Interviewer: The target is endoribonuclease YbeY from Lawsonia intracellularis: MAVILLGNEHIWKLPFCRLEFVAILEKMLSFAKLQTIEVYLVSDTTIAFFNLHYMNCLGITNVLSFPMDDEDLAGSIILSVDAVCRESLLYRQPILDYCLSLLSHGIAHIAGYTHGVEMDKFCSNLLLPFKLA

The starting antibody Fv, numbered sequentially along each chain, is: VH: DVQLQESGPSLVKPSQTLSLTCSVTGDSISRRSLSWIRKFPGNRLEYMGYVERSGFIRYNPSLKSRISITRDTSKNQYYLDLNSVTTEDTATYYCANLAMTYWGQGTLVTVSA VL: DIVLTQSPATLSVTPGNSVSLSCRASQSIDIFLHWYQQKSHESPRLLIKAASVRMSGIPSRFSGSGSGTDFTLSINSVETEDFGMYFCQQRFGAIPTFGGGTKLEIK

The two are predicted to dock like this:
């Protein structure tokens, strides 16, 4: 199981270590019993394009996920770095905690959860080891 | 081990419907997504459309009036129908997973009178 | 529609030399550009995903670079098994599209 972090050379604007971030996400995958996932770090412009063309929704969103059901790839998550930065400030959450919260929902979706109490419980369990920091 | 195998007629007459089957072995398609791709003579590739495990379907707009992608989970098969074919639909047809990391071997379909 | 233009259409090379293949998109596609190899009588093989990520089992002589509109596939020290067709593909739009291909042939 592995997390592959992807993005152009200018996209990383986050004030935390990539290696630590990947390590946390790989532990979340282990709890979710998922193989490999990809996380694409993108801008608001890029994710708005995906939101329109894949979800038929206008505007910017913060995270999208695409289950793949492949032996080599459980799914892909598209995450707007701009949204993470903007919304963590707006909601007064540490950027890492907010980023992990968004990715926990992406991971839950790849694992087959839909919105509701079961997804919320799953996400809370994924995040619990990391909220004490 | 998941394997994909295309099957169907190798010759179809103009104005008829081209119908192909993608048979899947090694896993249930109820939890899988599938893509159809074709390669024309002259090495041009065209993505035709896909079906997700949820049943959501998306077609290439250039084909949308003529194309139908369906599946039968009890037979573990996907189907491609292309209506009103012309000689320009002569191609090798492939099924592949959504990520396009697994491809079938392809089947050549010739549209000729 | 997102159009991918590959150049050159044909590239003749002596084994051992290095080459670069170009793919240009009609609009920005970020890093959502993939490279495929197809040899005669085979199905396409994914080499590079997301502009630069080499797939498992692909030799290190293959590398990809670029973002936005301009992308390059590089092959260091071409081997005889590398000859064939190379296609770029965008997965930015709702429907993937392919470039017209570059034929890599022995000089």
């Amino acid at each position: 199981m592995a997390v592959i972090l992807l993005g152009n050379e200018h996209i990383w604007k986050l004030p935390f270590c990539r290696l630590e971030f990947v390590a946390i996400l790989e532990k979340m995958l282990s709890f979710a019993k998922l193989q490999t996932i990809e996380v694409y770090l993108v801008s608001d412009t890029t994710i708005a394009f995906f939101n329109l063309h894949y979800m038929n929704c206008l505007g910017i969103t913060n995270v999208l996920s695409f289950p793949m059901d492949d032996e080599d790839l459980a799914g892909s998550i598209i995450l707007s770095v701009d949204a993470v930065c903007r919304e963590s400030l707006l909601y007064r959450q540490p950027i890492l905690d907010y980023c992990l919260s968004l990715l926990s929902h992406g991971i839950a979706h790849i694992a087959g959860y839909t919105h509701g109490v079961e997804m919320d419980k799953f996400c809370s369990n994924l995040l619990l080891p990391f909220k004490l920091a | 081990d998941v394997q994909l195998q295309e099957s169907g007629p190798s010759l179809v007459k103009p104005s008829q419907t081209l119908s192909l089957t993608c048979s899947v072995t090694g896993d249930s398609i109820s939890r899988r997504s599938l893509s159809w791709i074709r390669k024309f003579p002259g090495n041009r590739l065209e993505y035709m459309g896909y079906v997700e495990r949820s049943g959501f379907i998306r077609y290439n707009p250039s084909l949308k009036s003529r194309i139908s992608i369906t599946r039968d989970t009890s037979k573990n098969q996907y189907y491609l129908d292309l209506n009103s074919v012309t000689t320009e639909d002569t191609a090798t047809y492939y099924c592949a997973n959504l990520a396009m990391t697994y491809w079938g071997q392809g089947t050549l379909v010739t549209v000729s009178a | 529609d997102i159009v991918l233009t590959q150049s050159p259409a044909t590239l003749s090379v002596t084994p051992g030399n290095s080459v670069s293949l170009s793919c240009r998109a009609s609009q920005s596609i970020d890093i959502f550009l993939h490279w495929y190899q197809q040899k005669s009588h085979e199905s396409p093989r994914l080499l590079i995903k997301a502009a630069s990520v080499r797939m498992s089992g692909i030799p290190s002589r293959f590398s990809g670079s670029g973002s936005g509109t301009d992308f390059t596939l590089s092959i260091n020290s071409v081997e005889t098994e590398d000859f064939g067709m190379y296609f770029c593909q965008q997965r930015f739009g709702a429907i993937p599209t392919f470039g017209g291909g570059t034929k890599l042939e022995i000089k």

Designer: All structures and outcomes here are computed, with each sequence change judged from a modelled interface rather than measured.

Interviewer: What happens with heavy Arg53→Asn and heavy Arg58→Glu?

Designer: Predicted binding is greatly reduced. In the parent sequence, these CDR-H2 arginines both reach the target: Arg53 lies against Pro67 and forms a salt bridge with Asp69, while Arg58 hydrogen-bonds to the backbone of His53. The variant has no reliable pose. Losing positive charge near an acidic loop is a plausible cause, but neither replacement is isolated.

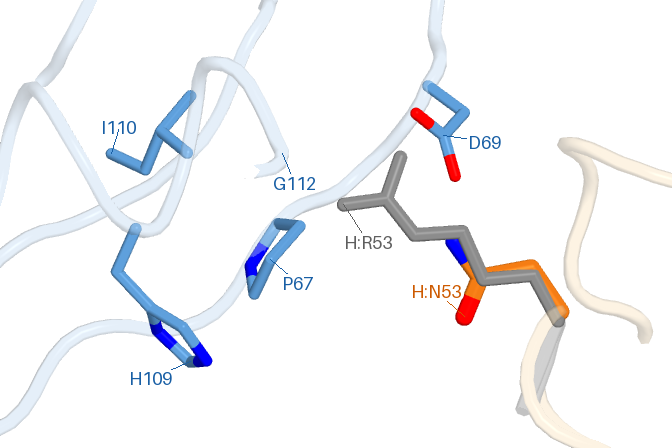
Heavy Arg53→Asn on the parent pose near target Pro67 and Asp69, with the old side chain gray, the new one orange and target residues blue. Dashes in these pictures mark polar contacts in a single prediction; the discussion ignores those that don't recur across predictions.

Interviewer: And light Asp30→Ala with light Phe32→Tyr, in CDR-L1?

Designer: That variant ranks far worse, and its placement is uncertain. Asp30 normally hydrogen-bonds to the target's Thr46, which an alanine side chain cannot do. Phe32 nestles among the target's Tyr40, Val42, Phe50 and Ile78, where an added hydroxyl might be buried without a partner. Either could be responsible.

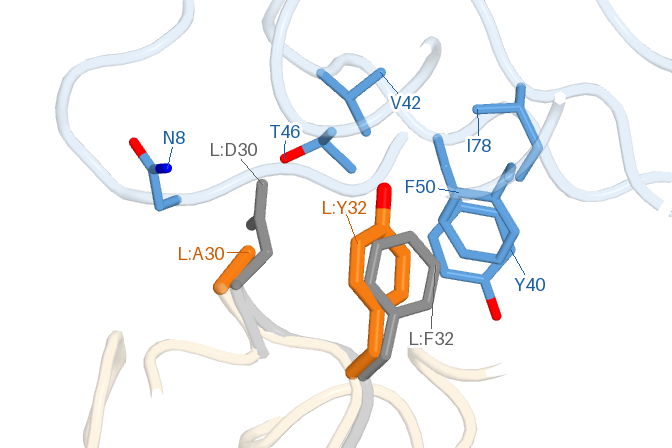
Light Asp30→Ala and Phe32→Tyr on the parent pose, with target Tyr40, Val42, Thr46, Phe50 and Ile78.

Interviewer: What about heavy Ala99→Leu, in CDR-H3?

Designer: It is expected to reduce affinity sharply. The alanine only grazes the target's Asp70, and with leucine no convincing complex emerges. A larger hydrophobic group may suit this acidic neighborhood poorly, though such a faint contact explains little.

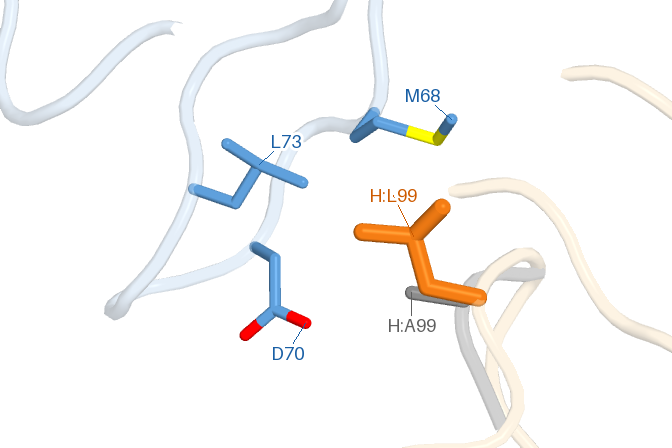
Heavy Ala99→Leu on the parent pose, near target Met68, Asp70 and Leu73.

Interviewer: How do heavy Arg53→Lys and light Val53→Ser fare?

Designer: Predicted binding is improved, and this becomes the parent sequence. Heavy Lys53 keeps the salt bridge to the target's Asp69 and rests against that residue instead of Pro67. In CDR-L2, Val53 packs against the target's Leu6, whereas the smaller serine just brushes Ile4 and Leu6. Light Asp30 also gains packing against Thr46. The fit may be subtly readjusting, but neither replacement can take the credit alone.

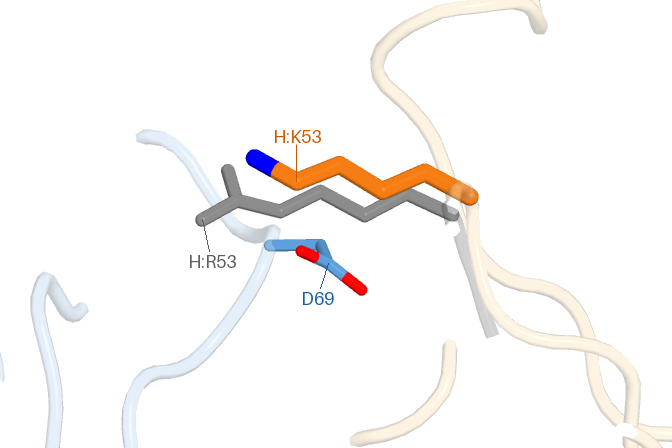
Heavy Arg53→Lys beside target Asp69, with the old binder laid onto the new pose.

Interviewer: What follows from heavy Tyr102→Asp with light Phe92→Leu?

Designer: The pair underperforms badly in silico. In the parent sequence, Tyr102 of CDR-H3 sits at the edge of the target's Asp70, and Phe92 of CDR-L3 presses on its helical residues Phe49 and Phe50. The variant cannot be placed with confidence. Aspartate could be repelled by Asp70, and leucine gives up an aromatic ring, but their effects are entangled here.

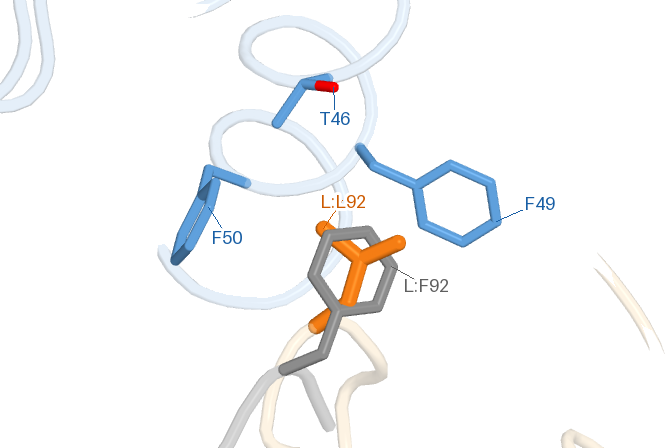
Light Phe92→Leu with target Thr46, Phe49 and Phe50.

Interviewer: And heavy Ala99→Leu on the current parent sequence?

Designer: It is predicted to bind worse. This time the contacts can be read: leucine trades alanine's faint touch on the target's Asp70 for packing against Leu73, and heavy Arg32 gains packing against Glu71. Added contact need not mean a better design; the extra bulk may carry a cost that these contacts do not reveal.

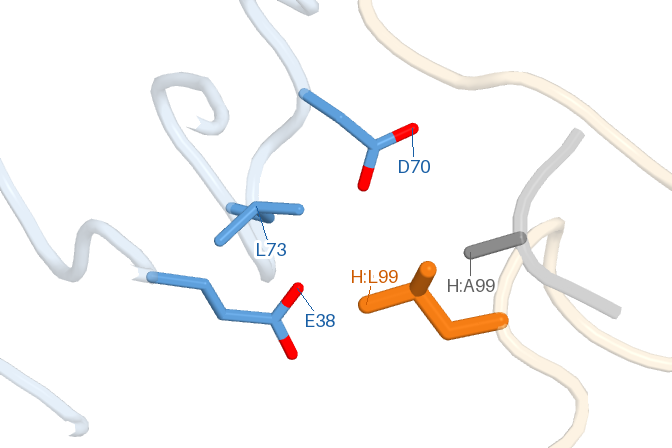
Heavy Ala99→Leu with target Glu38, Asp70 and Leu73.

Interviewer: What does heavy Glu52→Asn do?

Designer: It ranks worse. Neither side chain at this CDR-H2 position makes a lasting contact with the target. Elsewhere, heavy Arg32 gains a salt bridge to Asp70, while light Lys49 loses its packing against Glu38. Removing a negative charge near an acidic loop might sound helpful, but Glu52 may have an indirect role in positioning the binder's loops.

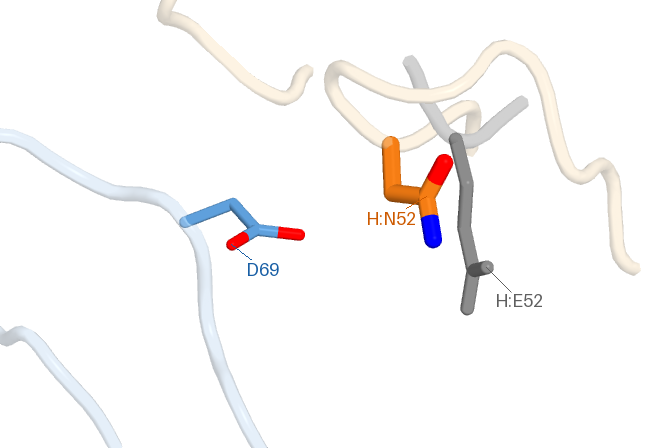
Heavy Glu52→Asn near target Asp69.

Interviewer: What about heavy Met100→Pro with light Phe92→Leu?

Designer: Predicted binding is essentially unchanged, so the parent sequence stays. Position 100, in CDR-H3, has no consistent target contact with either residue. Leu92 still lies against the target's Phe49 and Phe50, and light Ala94 picks up Tyr54. A nonaromatic hydrophobic side chain can evidently serve at 92, at least alongside Pro100. That casts suspicion on heavy Asp102 in the earlier pairing, without proving it responsible.

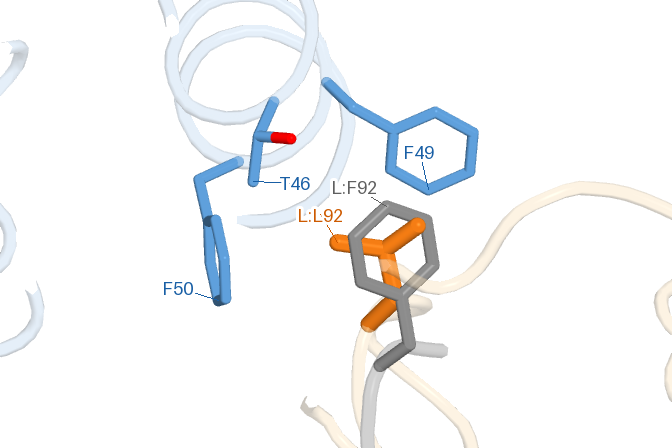
Light Phe92→Leu beside target Thr46, Phe49 and Phe50.

Interviewer: How does light Lys49→Arg come out?

Designer: It is expected to reduce affinity greatly. This framework lysine lies against Glu38, on a target strand, and forms a salt bridge with it. Arginine keeps the charge, yet leaves no dependable pose. Its broad guanidinium group may not fit where lysine's compact amine does.

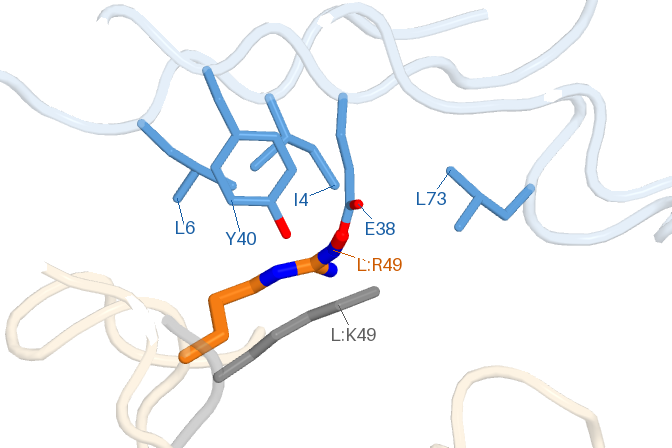
Light Lys49→Arg with target Leu6, Glu38 and Tyr40.

Interviewer: And heavy Asn97→Phe with light Phe92→Gly?

Designer: The variant ranks far worse, with no settled binding position. Asn97, in CDR-H3, hydrogen-bonds to the target's Asp70, and a phenyl ring cannot do that. Glycine meanwhile removes the side chain covering the target's Phe49 and Phe50. Both losses could matter.

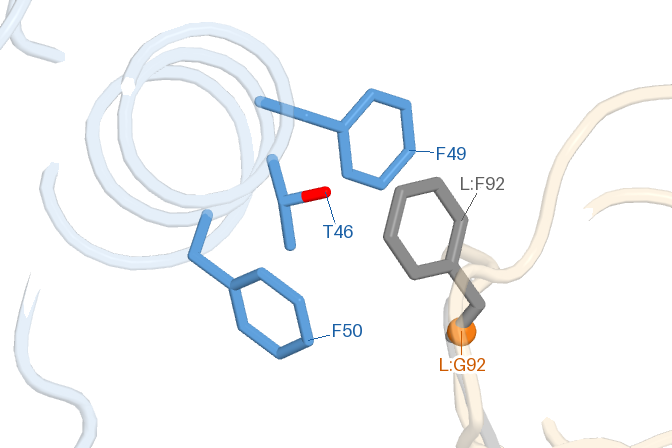
Light Phe92→Gly on the parent pose, with target Thr46, Phe49 and Phe50.

Interviewer: What happens with heavy Asn97→Gln and light Ile31→Gly?

Designer: Predicted binding is again much reduced. In the parent sequence, Ile31 of CDR-L1 fits against the target's Leu6, Gly7, Asn8 and Tyr40, and glycine would leave that space empty. Glutamine lengthens the side chain that reaches Asp70. No trustworthy pose results, and this variant cannot divide the blame.

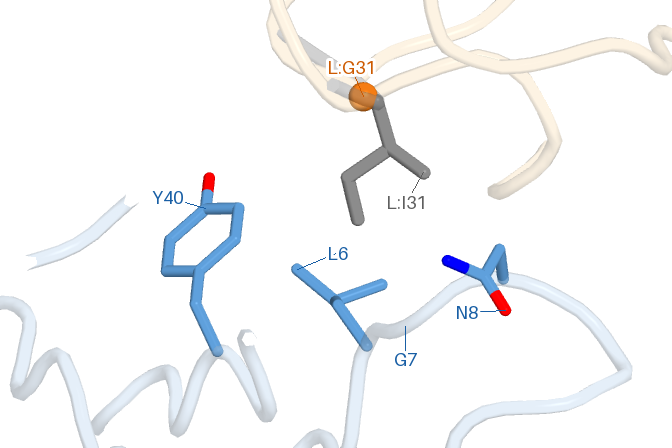
Light Ile31→Gly on the parent pose, with target Leu6, Gly7, Asn8 and Tyr40.

Interviewer: What about heavy Arg32→Pro with heavy Tyr102→Gly?

Designer: They underperform by a wide margin in silico. Arg32, in CDR-H1, forms a salt bridge with the target's Glu71 in the parent sequence, while Tyr102 skims Asp70. The variant's orientation is unresolved. Proline removes the charge and constrains the backbone, and glycine may loosen the base of CDR-H3, so either could disturb the surface facing the acidic loop.

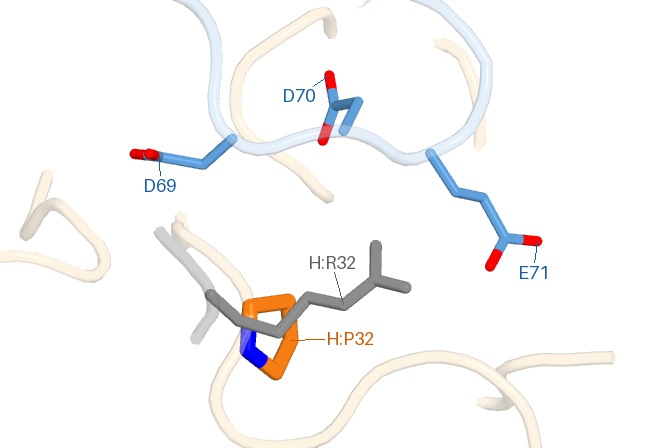
Heavy Arg32→Pro on the parent pose, with target Asp69, Asp70 and Glu71.

Interviewer: And light Ile31→Thr by itself?

Designer: It is predicted to bind far worse. Isoleucine's packing against the target's Leu6, Gly7, Asn8 and Tyr40 gives way to an uncertain pose. Threonine is similarly branched but smaller and polar, so this spot probably needs hydrophobic bulk, which also fits the glycine result.

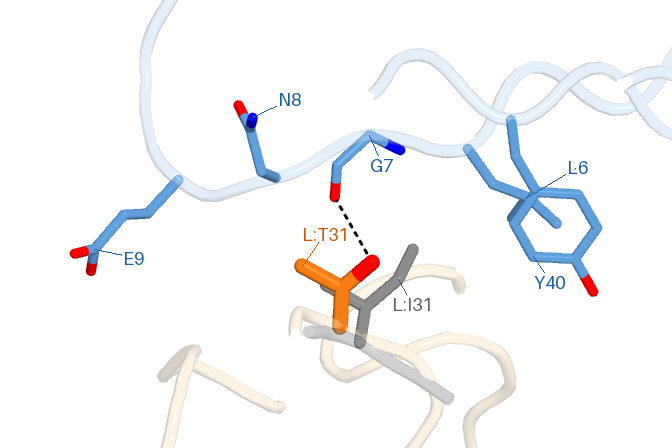
Light Ile31→Thr with target Leu6, Gly7, Asn8 and Tyr40.

Interviewer: And heavy Asn97→Gln by itself?

Designer: It ranks far worse, and no credible pose remains. Glutamine offers the same amide as asparagine, one methylene farther out. The hydrogen bond to the target's Asp70, or the space around it, seems to demand the shorter side chain, consistent with both earlier variants at this position.

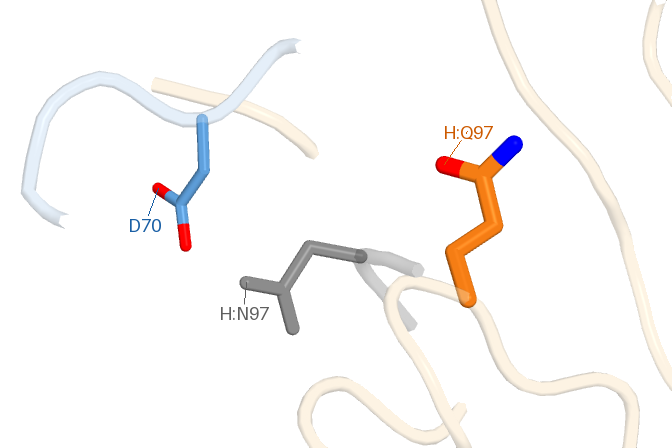
Heavy Asn97→Gln beside target Asp70.

Interviewer: What does heavy Leu98→Lys do?

Designer: It outperforms the parent sequence in silico and is carried forward. Neither residue at this CDR-H3 position holds a contact with the target. The contact gained is elsewhere, between light Ala94 and the target's Tyr54, but that also appears in the Pro100 and Leu92 variant without any benefit. Extra positive charge near the acidic loop may help at a distance, though the contacts do not establish this.

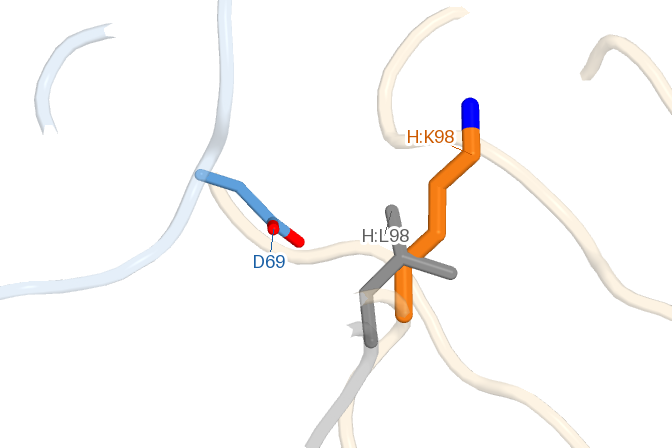
Heavy Leu98→Lys near target Asp69.

Interviewer: And heavy Glu52→Asn with heavy Ala99→Leu?

Designer: Together they are expected to reduce affinity greatly. Asn52 now just reaches the target's Asp69, where glutamate has no stable contact. Leu99 packs against Met68 and Leu73 in place of alanine's brush with Asp70, while light Ala94 loses Tyr54. Each replacement is also unfavorable alone on earlier parent sequences, and the new packing apparently fails to compensate.

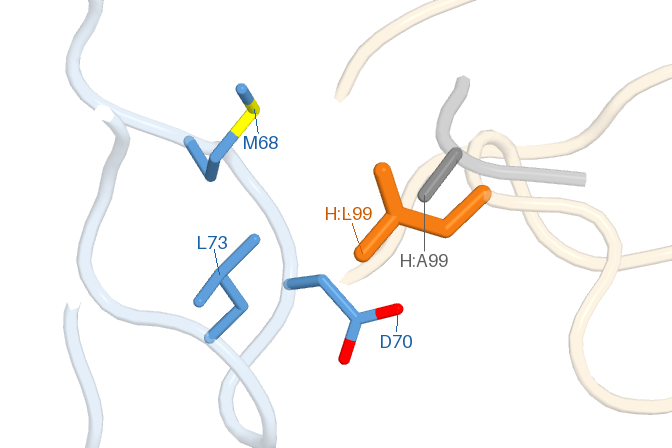
Heavy Ala99→Leu among target Met68, Asp70 and Leu73.

Interviewer: Which design is best overall?

Designer: The one carrying heavy Arg53→Lys, heavy Leu98→Lys and light Val53→Ser. It ranks far better than the start, with a moderately confident predicted interface. Its sequence is: VH: DVQLQESGPSLVKPSQTLSLTCSVTGDSISRRSLSWIRKFPGNRLEYMGYVEKSGFIRYNPSLKSRISITRDTSKNQYYLDLNSVTTEDTATYYCANKAMTYWGQGTLVTVSA VL: DIVLTQSPATLSVTPGNSVSLSCRASQSIDIFLHWYQQKSHESPRLLIKAASSRMSGIPSRFSGSGSGTDFTLSINSVETEDFGMYFCQQRFGAIPTFGGGTKLEIK

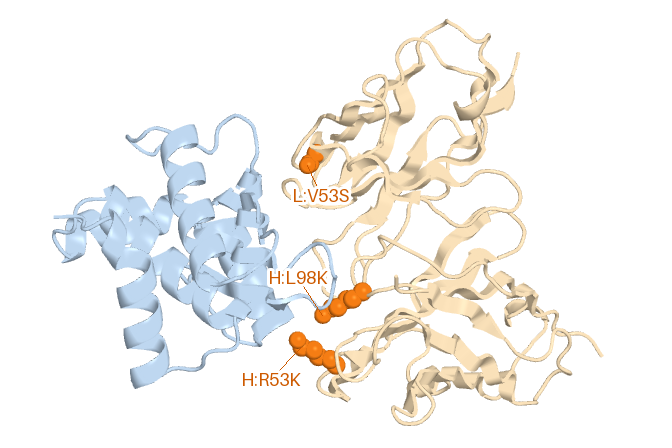
The whole final complex, with the target pale blue, the binder pale orange and side chains that differ from the start as orange spheres.

Interviewer: So what does this target want from a binder?

Designer: The predictions favor a hydrophobic light-chain surface beside a polar, positively charged heavy-chain one. On the light chain, Ile31 covers the target's Leu6, Gly7, Asn8 and Tyr40, and Phe32 sits among Tyr40, Val42, Phe50 and Ile78. Position 92 seems to need a sizeable hydrophobic side chain against Phe49 and Phe50. Around these, Asp30 hydrogen-bonds to Thr46, Lys49 pairs with Glu38, and light residues 91 to 93 make backbone hydrogen bonds to Tyr54, against which Ala94 packs.

On the heavy chain, Ser33, Asn97 and Arg32 meet the target's Asp69, Asp70 and Glu71, respectively. Lysines at heavy 53 and 98 accompany the predicted gains, although neither is a main contact in the final model.

The predictions argue against leucine at heavy 99, asparagine at heavy 52, and a smaller, polar residue at light 31. They also disfavor arginine at light 49 and glutamine at heavy 97, where matching the charge or functional group appears insufficient without the right length and shape.